User: A tyrosine on a strand of the human PLK1 kinase's polo-box domain meets all three binding loops of this nanobody. How do the two fit together?

Target: WVSKWVDYSDKYGLGYQLCDNSVGVLFNDSTRLILYNDGDSLQYIERDGTESYLTVSSHPNSLMKKITLLKYFRNYMSE

Starting nanobody: EVQLVESGGGVVQPGRSLRLSCAASGFSIEFHEMHWVRQAPGKGLEWIGNILVLGGTDYNPSLKSLVTISRDDSTNTLYLQMNSLRAEDTAIYYCAREKGIQPPGYRYYDYWGKGTLVTVSS

This is the structural model for those sequences.
Amino acid sequence: WVSKWVDYSDKYGLGYQLCDNSVGVLFNDSTRLILYNDGDSLQYIERDGTESYLTVSSHPNSLMKKITLLKYFRNYMSE
Amino acid sequence: EVQLVESGGGVVQPGRSLRLSCAASGFSIEFHEMHWVRQAPGKGLEWIGNILVLGGTDYNPSLKSLVTISRDDSTNTLYLQMNSLRAEDTAIYYCAREKGIQPPGYRYYDYWGKGTLVTVSS
Repeated sequence: WVSKWVDYSDKYGLGYQLCDNSVGVLFNDSTRLILYNDGDSLQYIERDGTESYLTVSSHPNSLMKKITLLKYFRNYMSE
Repeated sequence: EVQLVESGGGVVQPGRSLRLSCAASGFSIEFHEMHWVRQAPGKGLEWIGNILVLGGTDYNPSLKSLVTISRDDSTNTLYLQMNSLRAEDTAIYYCAREKGIQPPGYRYYDYWGKGTLVTVSS
């Protein structure tokens, strides 16, 4: 279940941390990005539900902004 | 080293338009929230607006119809377009980088440019 969350919906979306320390963002465009607790495994979910499995170390350039934003959310929630 | 260098200021007549540039080095502007701020002679800082990582913009309501912020990620340059300039728009214009992403209603700039002077005078 969710252990922490932050509402940045005026800018980007809703960030959350699960009790296993994985982190997710529900972006304002209805996409989601989830970083698992290994710090590298990612899941990207498009607004139609299409799922992609990626890593921080190996990902499409089109996701660099969203991955960067997820890292900002994680840093804020870890403070 | 992070640097922000504004340019495009000068003397312009009222009613004219002007585009300011902010050349960034030492980081990629596409991954940061970027802001324009100005300071008129003898006054405090006035926030003009920002551009978000994902491209959305927000503006000071008093300036919204007169200004547009854009950026070119390939040249790492932030822009401020100002239209229908008035004498009260005379100010030093700064670009600034926000530290990470801040909670709503908070602004914390970790780097500023030196500013560029715009003088609106007939």

Model: That is target Tyr12, numbering each chain sequentially rather than by an antibody scheme. It touches binder Glu33 in CDR1, Leu52, Val53 and Leu54 in CDR2, and Ile101 in CDR3. Nearby, target Lys11 and Lys65 form salt bridges with the binder. All structures and binding effects here are computed, not measured.

User: Does Q102R raise, lower or preserve binding?

Model: It probably lowers predicted binding. Binder Gln102 in CDR3 only grazes the target, whereas arginine pairs with target Glu79 and makes a backbone hydrogen bond to target Tyr8. However, salt bridges to target Lys11 and Lys65 disappear elsewhere, which may outweigh the gain.

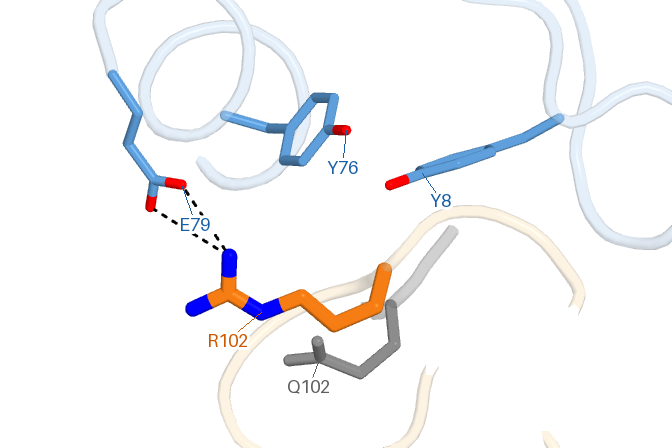
Q102R beside target Tyr8, Tyr76 and Glu79, with the old side chain gray, the new one orange and target residues blue. Only one of the repeated predictions is pictured each time, with dashes for its possible hydrogen bonds; the text goes by what most predictions agree on, which may be fewer bonds.

User: Would a mutant with F31Y, L52D, E98I and Q102Y be a stronger or weaker candidate?

Model: Neither; it is predicted to be about equivalent. Binder position 31 loses target Thr68, Asp52 keeps leucine's partners, and position 98 gives up its salt bridge to target Lys11. New bonds may compensate, including binder Tyr102's backbone to target Tyr8 and binder Glu30 to target Lys65.

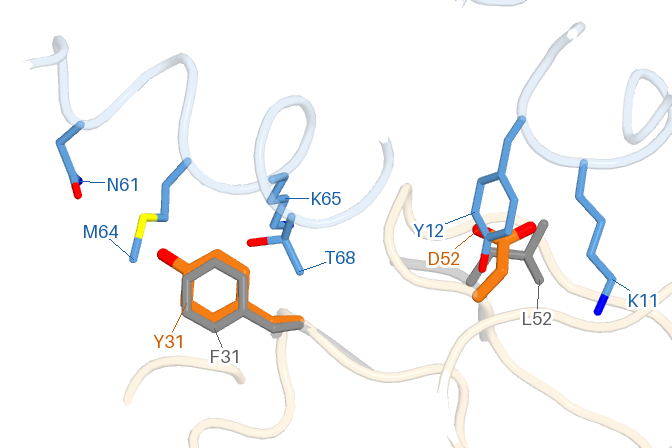
F31Y and L52D near target Lys11, Tyr12, Met64, Lys65 and Thr68.

User: How should P104Y rank against the current lead?

Model: About level in predicted binding. In CDR3, proline rests against target Tyr8 and Asp10, while tyrosine meets Asp10 and Lys11. Binder Pro103 picks up target Tyr8, but the loop loses target Phe73 and Tyr76.

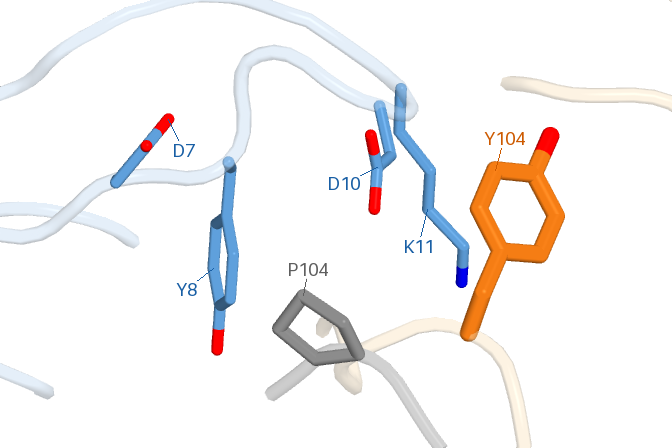
P104Y with target Asp7, Tyr8, Asp10 and Lys11.

User: Is V53D expected to enhance or reduce affinity?

Model: It is expected to reduce it greatly. Binder Val53 nestles against target Tyr12, Lys65 and Leu69, with its backbone hydrogen-bonded to that tyrosine. The mutant has no reliable bound structure, plausibly because burying a charge on this greasy patch is costly.

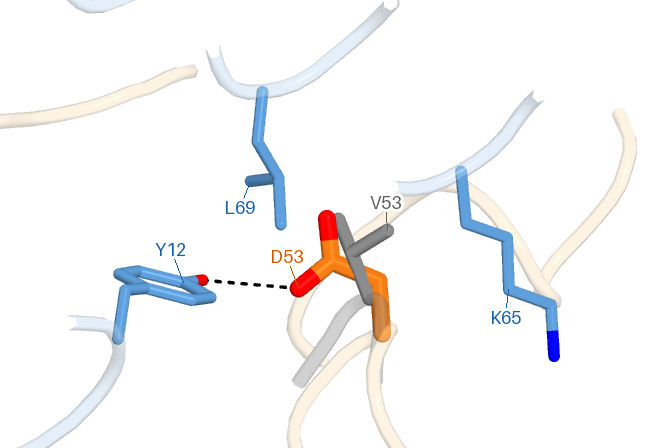
V53D with target Tyr12, Lys65 and Leu69.

User: How would you rate G56K with E98A?

Model: Neutral, most likely, by prediction. Binder Gly56 in CDR2 has no lasting contact, but lysine hydrogen-bonds to the backbone of target Asp10. Alanine removes binder Glu98's salt bridge to target Lys11, so the mutations may offset each other.

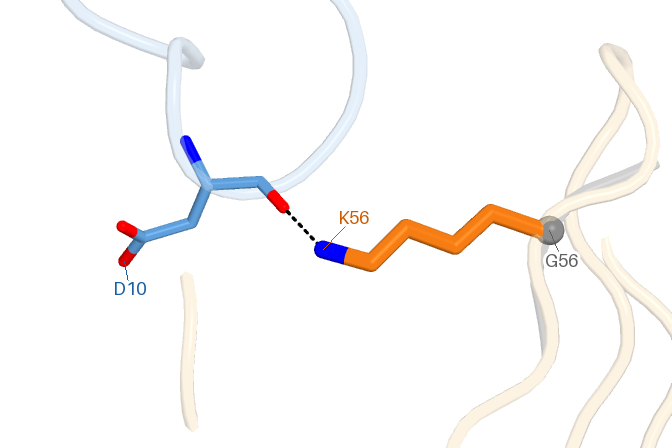
G56K with target Asp10.

User: How does L52E affect the thermodynamic favourability of binding?

Model: It is computed to go down. Binder Leu52 lies against target Lys11 and Tyr12, and the glutamate mutant cannot be placed with confidence. Aspartate is tolerated here in a combination that removes binder Glu98, so excess negative charge is one possible cause.

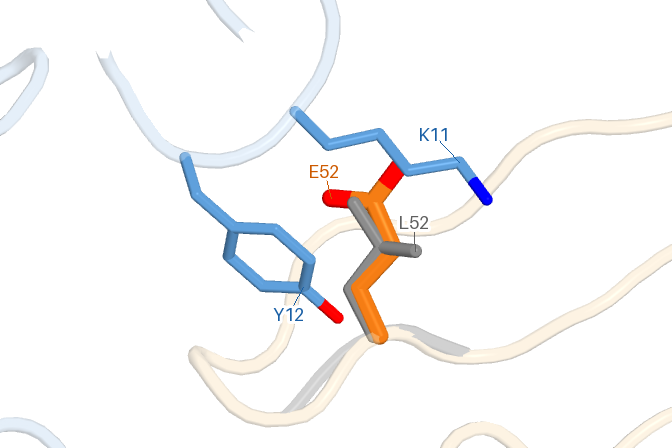
L52E with target Lys11 and Tyr12.

User: Do L52G and V53L together raise, lower or preserve binding?

Model: They are predicted to preserve it. Glycine largely withdraws from target Lys11 and Tyr12. Binder Leu53 keeps valine's backbone hydrogen bond and trades target Lys65 for Thr68 and Tyr72, suggesting room for a larger hydrophobic side chain.

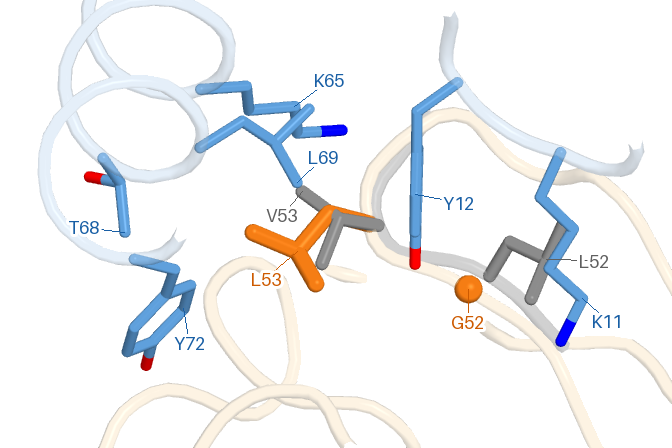
L52G and V53L with target Lys11, Tyr12, Thr68, Leu69 and Tyr72.

User: Would V53Q with P103W make a stronger or weaker candidate?

Model: Far weaker, the predictions suggest. Binder Val53 contacts the patch around target Leu69, and binder Pro103 touches target Tyr76, but the mutant finds no convincing fit. Glutamine's polarity, tryptophan's bulk or both could be responsible.

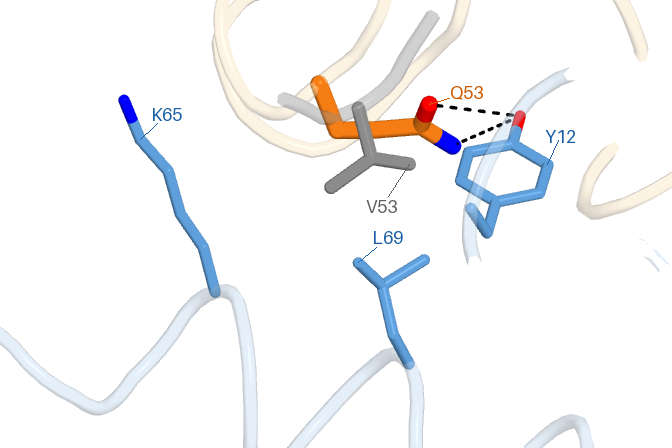
V53Q with target Tyr12, Lys65 and Leu69.

User: Where does E30D with F31D rank?

Model: Far below the current lead in predicted binding. In CDR1, Glu30 leans on target Lys65, and Phe31 covers target Met64, Lys65 and Thr68. The mutant's placement is uncertain. Losing the ring against that helix is a plausible cause, though neither mutation is tested alone.

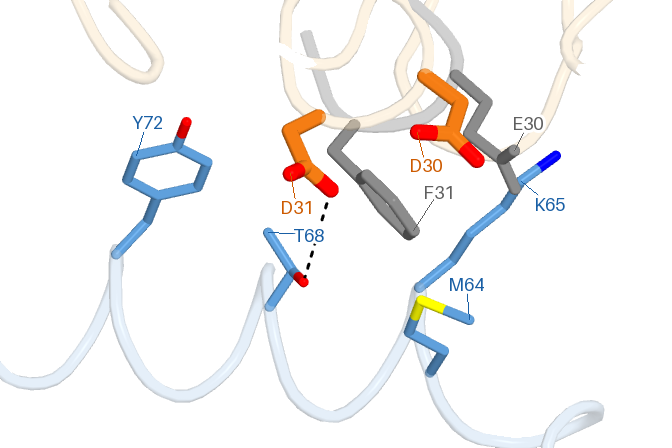
E30D and F31D with target Met64, Lys65, Thr68 and Tyr72.

User: Should V53N with L54W enhance or reduce affinity?

Model: A large reduction is expected. Both original binder residues sit against target Tyr12, Lys65 and Leu69, and no dependable complex emerges without them. This fits a dislike of polar side chains at binder position 53, although tryptophan could also crowd the site.

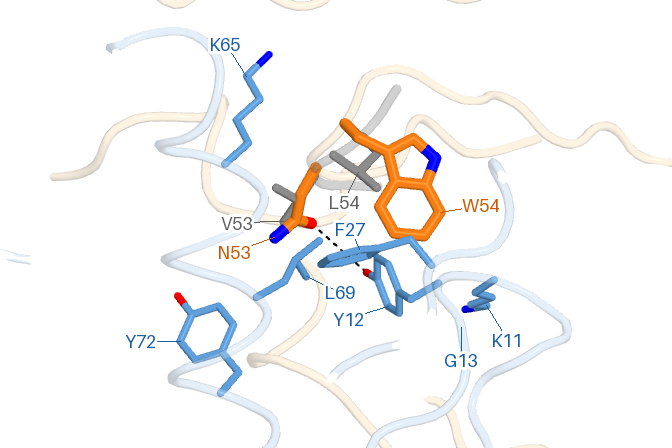
V53N and L54W with target Tyr12, Lys65, Leu69 and Tyr72.

User: Rate L52G combined with G56K.

Model: Slightly beneficial, by prediction, and it replaces the starting design as the current lead. Binder Gly52 sheds most of leucine's contact, while Lys56 now lies along target Lys11. Salt bridges to target Lys11 and Lys65 pass from binder Glu98 and Asp73 to Asp58 and Glu30, respectively. Each mutation also appears in a neutral mutant, so context seems to matter.

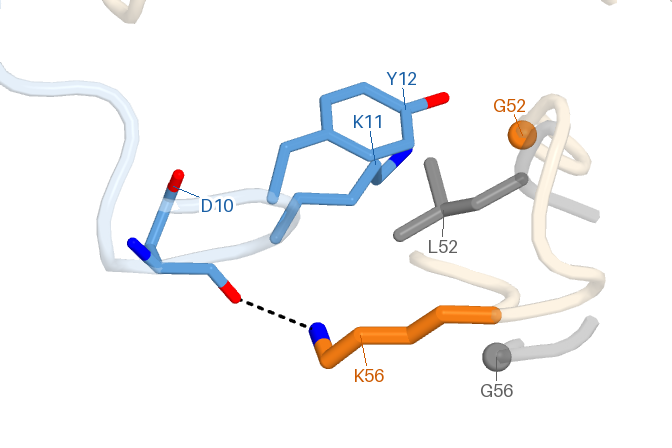
L52G and G56K with target Asp10, Lys11 and Tyr12.

User: What happens to the favourability of binding with E33D, V53I, I101L and Q102R?

Model: It is predicted to fall. Binder Asp33 and Leu101 retain their predecessors' partners, Ile53 adds target Tyr72, and Arg102 pairs with target Glu79. Meanwhile, target Lys11 loses binder Asp58 and has the positive binder Arg107 nearby. That repulsion may contribute, but no single mutation can be blamed.

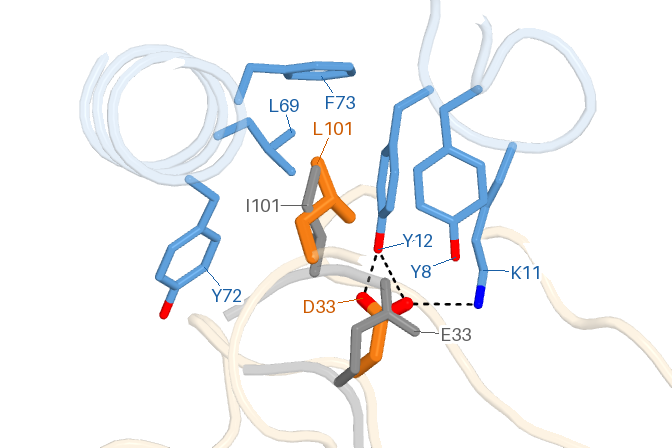
I101L and E33D with target Tyr8, Lys11, Tyr12, Tyr72 and Phe73.

User: Do V53L, Q102R, P104Y and R107G raise, lower or preserve binding?

Model: They raise predicted binding slightly, and all are kept. Binder Leu53 extends to target Thr68 and Tyr72, Arg102 bridges to target Glu79, and position 104 moves from target Tyr8 to Val6, Asp7 and Tyr76. Binder Gly107 makes no lasting contact, but may avoid the repulsion with target Lys11 seen in the earlier Q102R mutants. The credit belongs to the set.

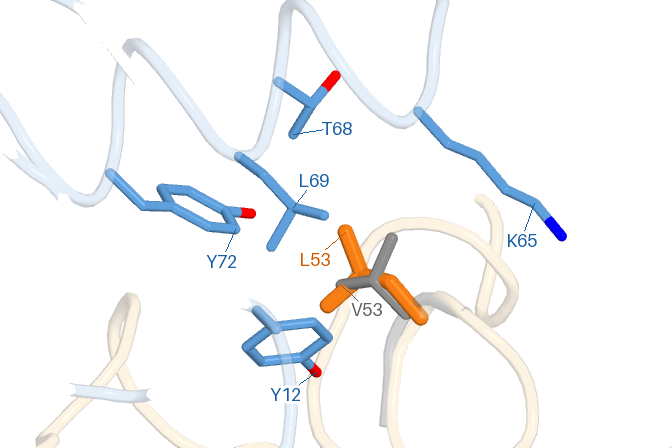
V53L with target Tyr12, Lys65, Thr68, Leu69 and Tyr72.

User: Is the Y106S mutant a stronger or weaker candidate?

Model: Slightly stronger, as modelled, and it becomes the current lead. Neither tyrosine nor serine at this CDR3 position touches the target consistently, so the contacts do not explain the gain.

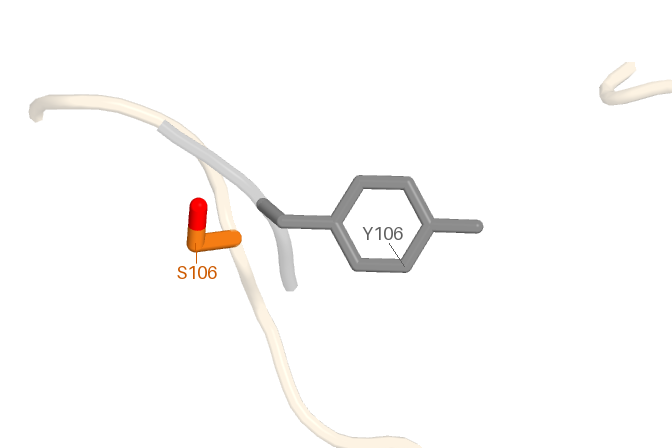
Y106S, with no target residue close enough to draw.

User: How does E98A with G105P rank?

Model: Below the current lead in predicted binding. Neither CDR3 position engages the target before or after, and contacts elsewhere are both gained and lost. Replacing flexible glycine with proline may constrain the loop unfavourably.

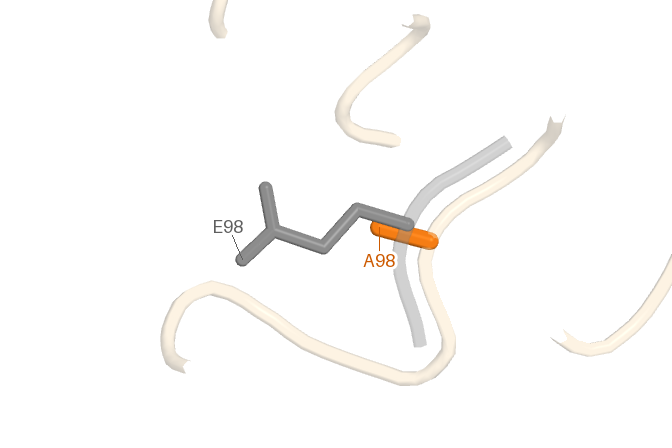
E98A, with no target residue within drawing range.

User: Is E98A with K99N expected to enhance or reduce affinity?

Model: It is expected to enhance it, and both are carried forward. These CDR3 positions stay out of steady contact. Binder Glu33 gains packing and a hydrogen bond with target Tyr8, while it and binder Asp58 lose salt bridges to target Lys11. An indirect effect on loop shape is possible, but the contacts give no clear explanation.

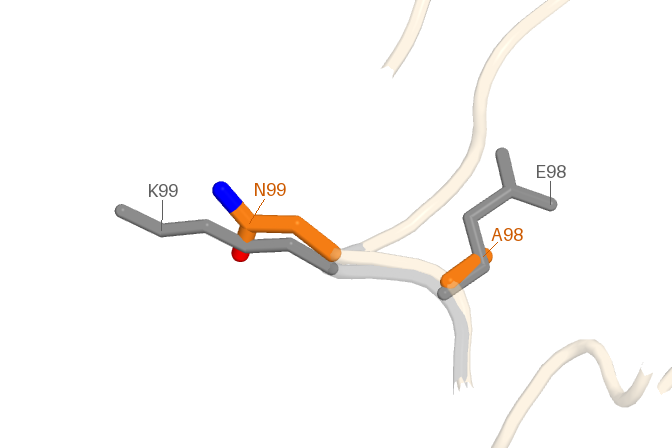
E98A and K99N, with no target residue near enough to show.

User: How would you rate Y108D?

Model: Beneficial, most likely, for predicted binding, so it joins the current lead. Neither residue at this CDR3 position has a stable target contact. Extra negative charge might suit the site's lysines, but no contact demonstrates that.

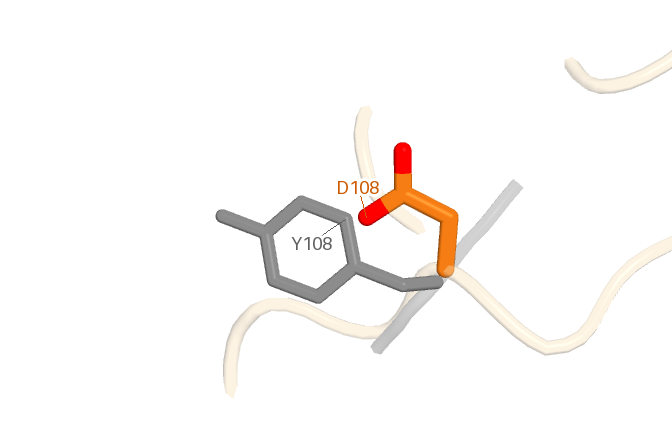
Y108D, with no target residue close enough to appear.

User: How do N50E and R102K affect the favourability of binding?

Model: It goes down in the predictions. In CDR2, Glu50 turns asparagine's hydrogen bond with target Lys11 into a salt bridge. Binder Lys102, however, loses arginine's bridge to target Glu79 and only brushes target Tyr8. Lysine's shorter reach may matter, though either mutation could carry the cost.

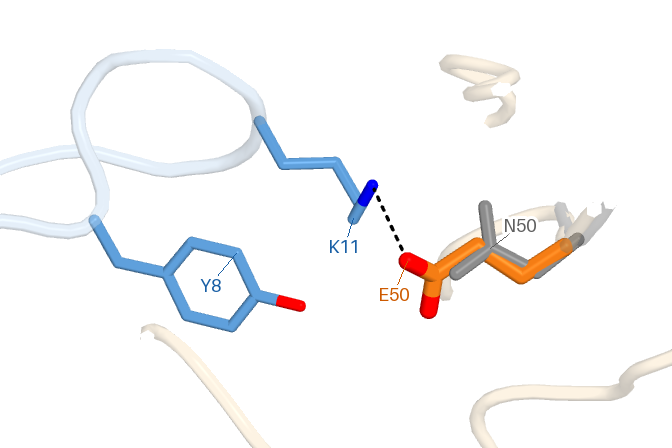
N50E with target Tyr8 and Lys11.

User: Which design is best overall?

Model: The one carrying L52G, V53L, G56K, E98A, K99N, Q102R, P104Y, Y106S, R107G and Y108D. Its predicted binding is far better than the starting nanobody's, and its interface is modelled with confidence.

Final nanobody: EVQLVESGGGVVQPGRSLRLSCAASGFSIEFHEMHWVRQAPGKGLEWIGNIGLLGKTDYNPSLKSLVTISRDDSTNTLYLQMNSLRAEDTAIYYCARANGIRPYGSGDYDYWGKGTLVTVSS

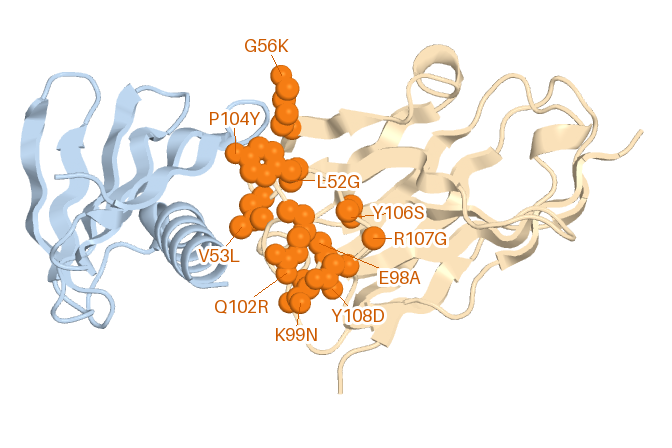
The final complex, with the target pale blue, the binder pale orange and mutated side chains as orange spheres.

User: What does this target want from a binder?

Model: The predictions favour a hydrophobic centre: an aromatic ring at binder position 31 against target Met64 and Lys65, valine or leucine at 53 beside Leu54 against target Tyr12 and Leu69, and Ile101 among target Tyr8, Tyr72 and Phe73. Binder Pro103 and Tyr104 extend that surface to target Tyr76.

Around it, they favour polar partners: binder Glu33 for target Tyr8 and Tyr12, binder Asn50 and Asp58 for target Lys11, and acids for target Lys65. Binder Arg102 suits target Glu79, though it appears in improved mutants only when binder Arg107 is absent. Small polar residues at binder positions 106 and 108 also help, without steady contact.

The predictions argue against polar or charged side chains at binder position 53, glutamate at 52, paired aspartates at 30 and 31, and possibly proline at 105.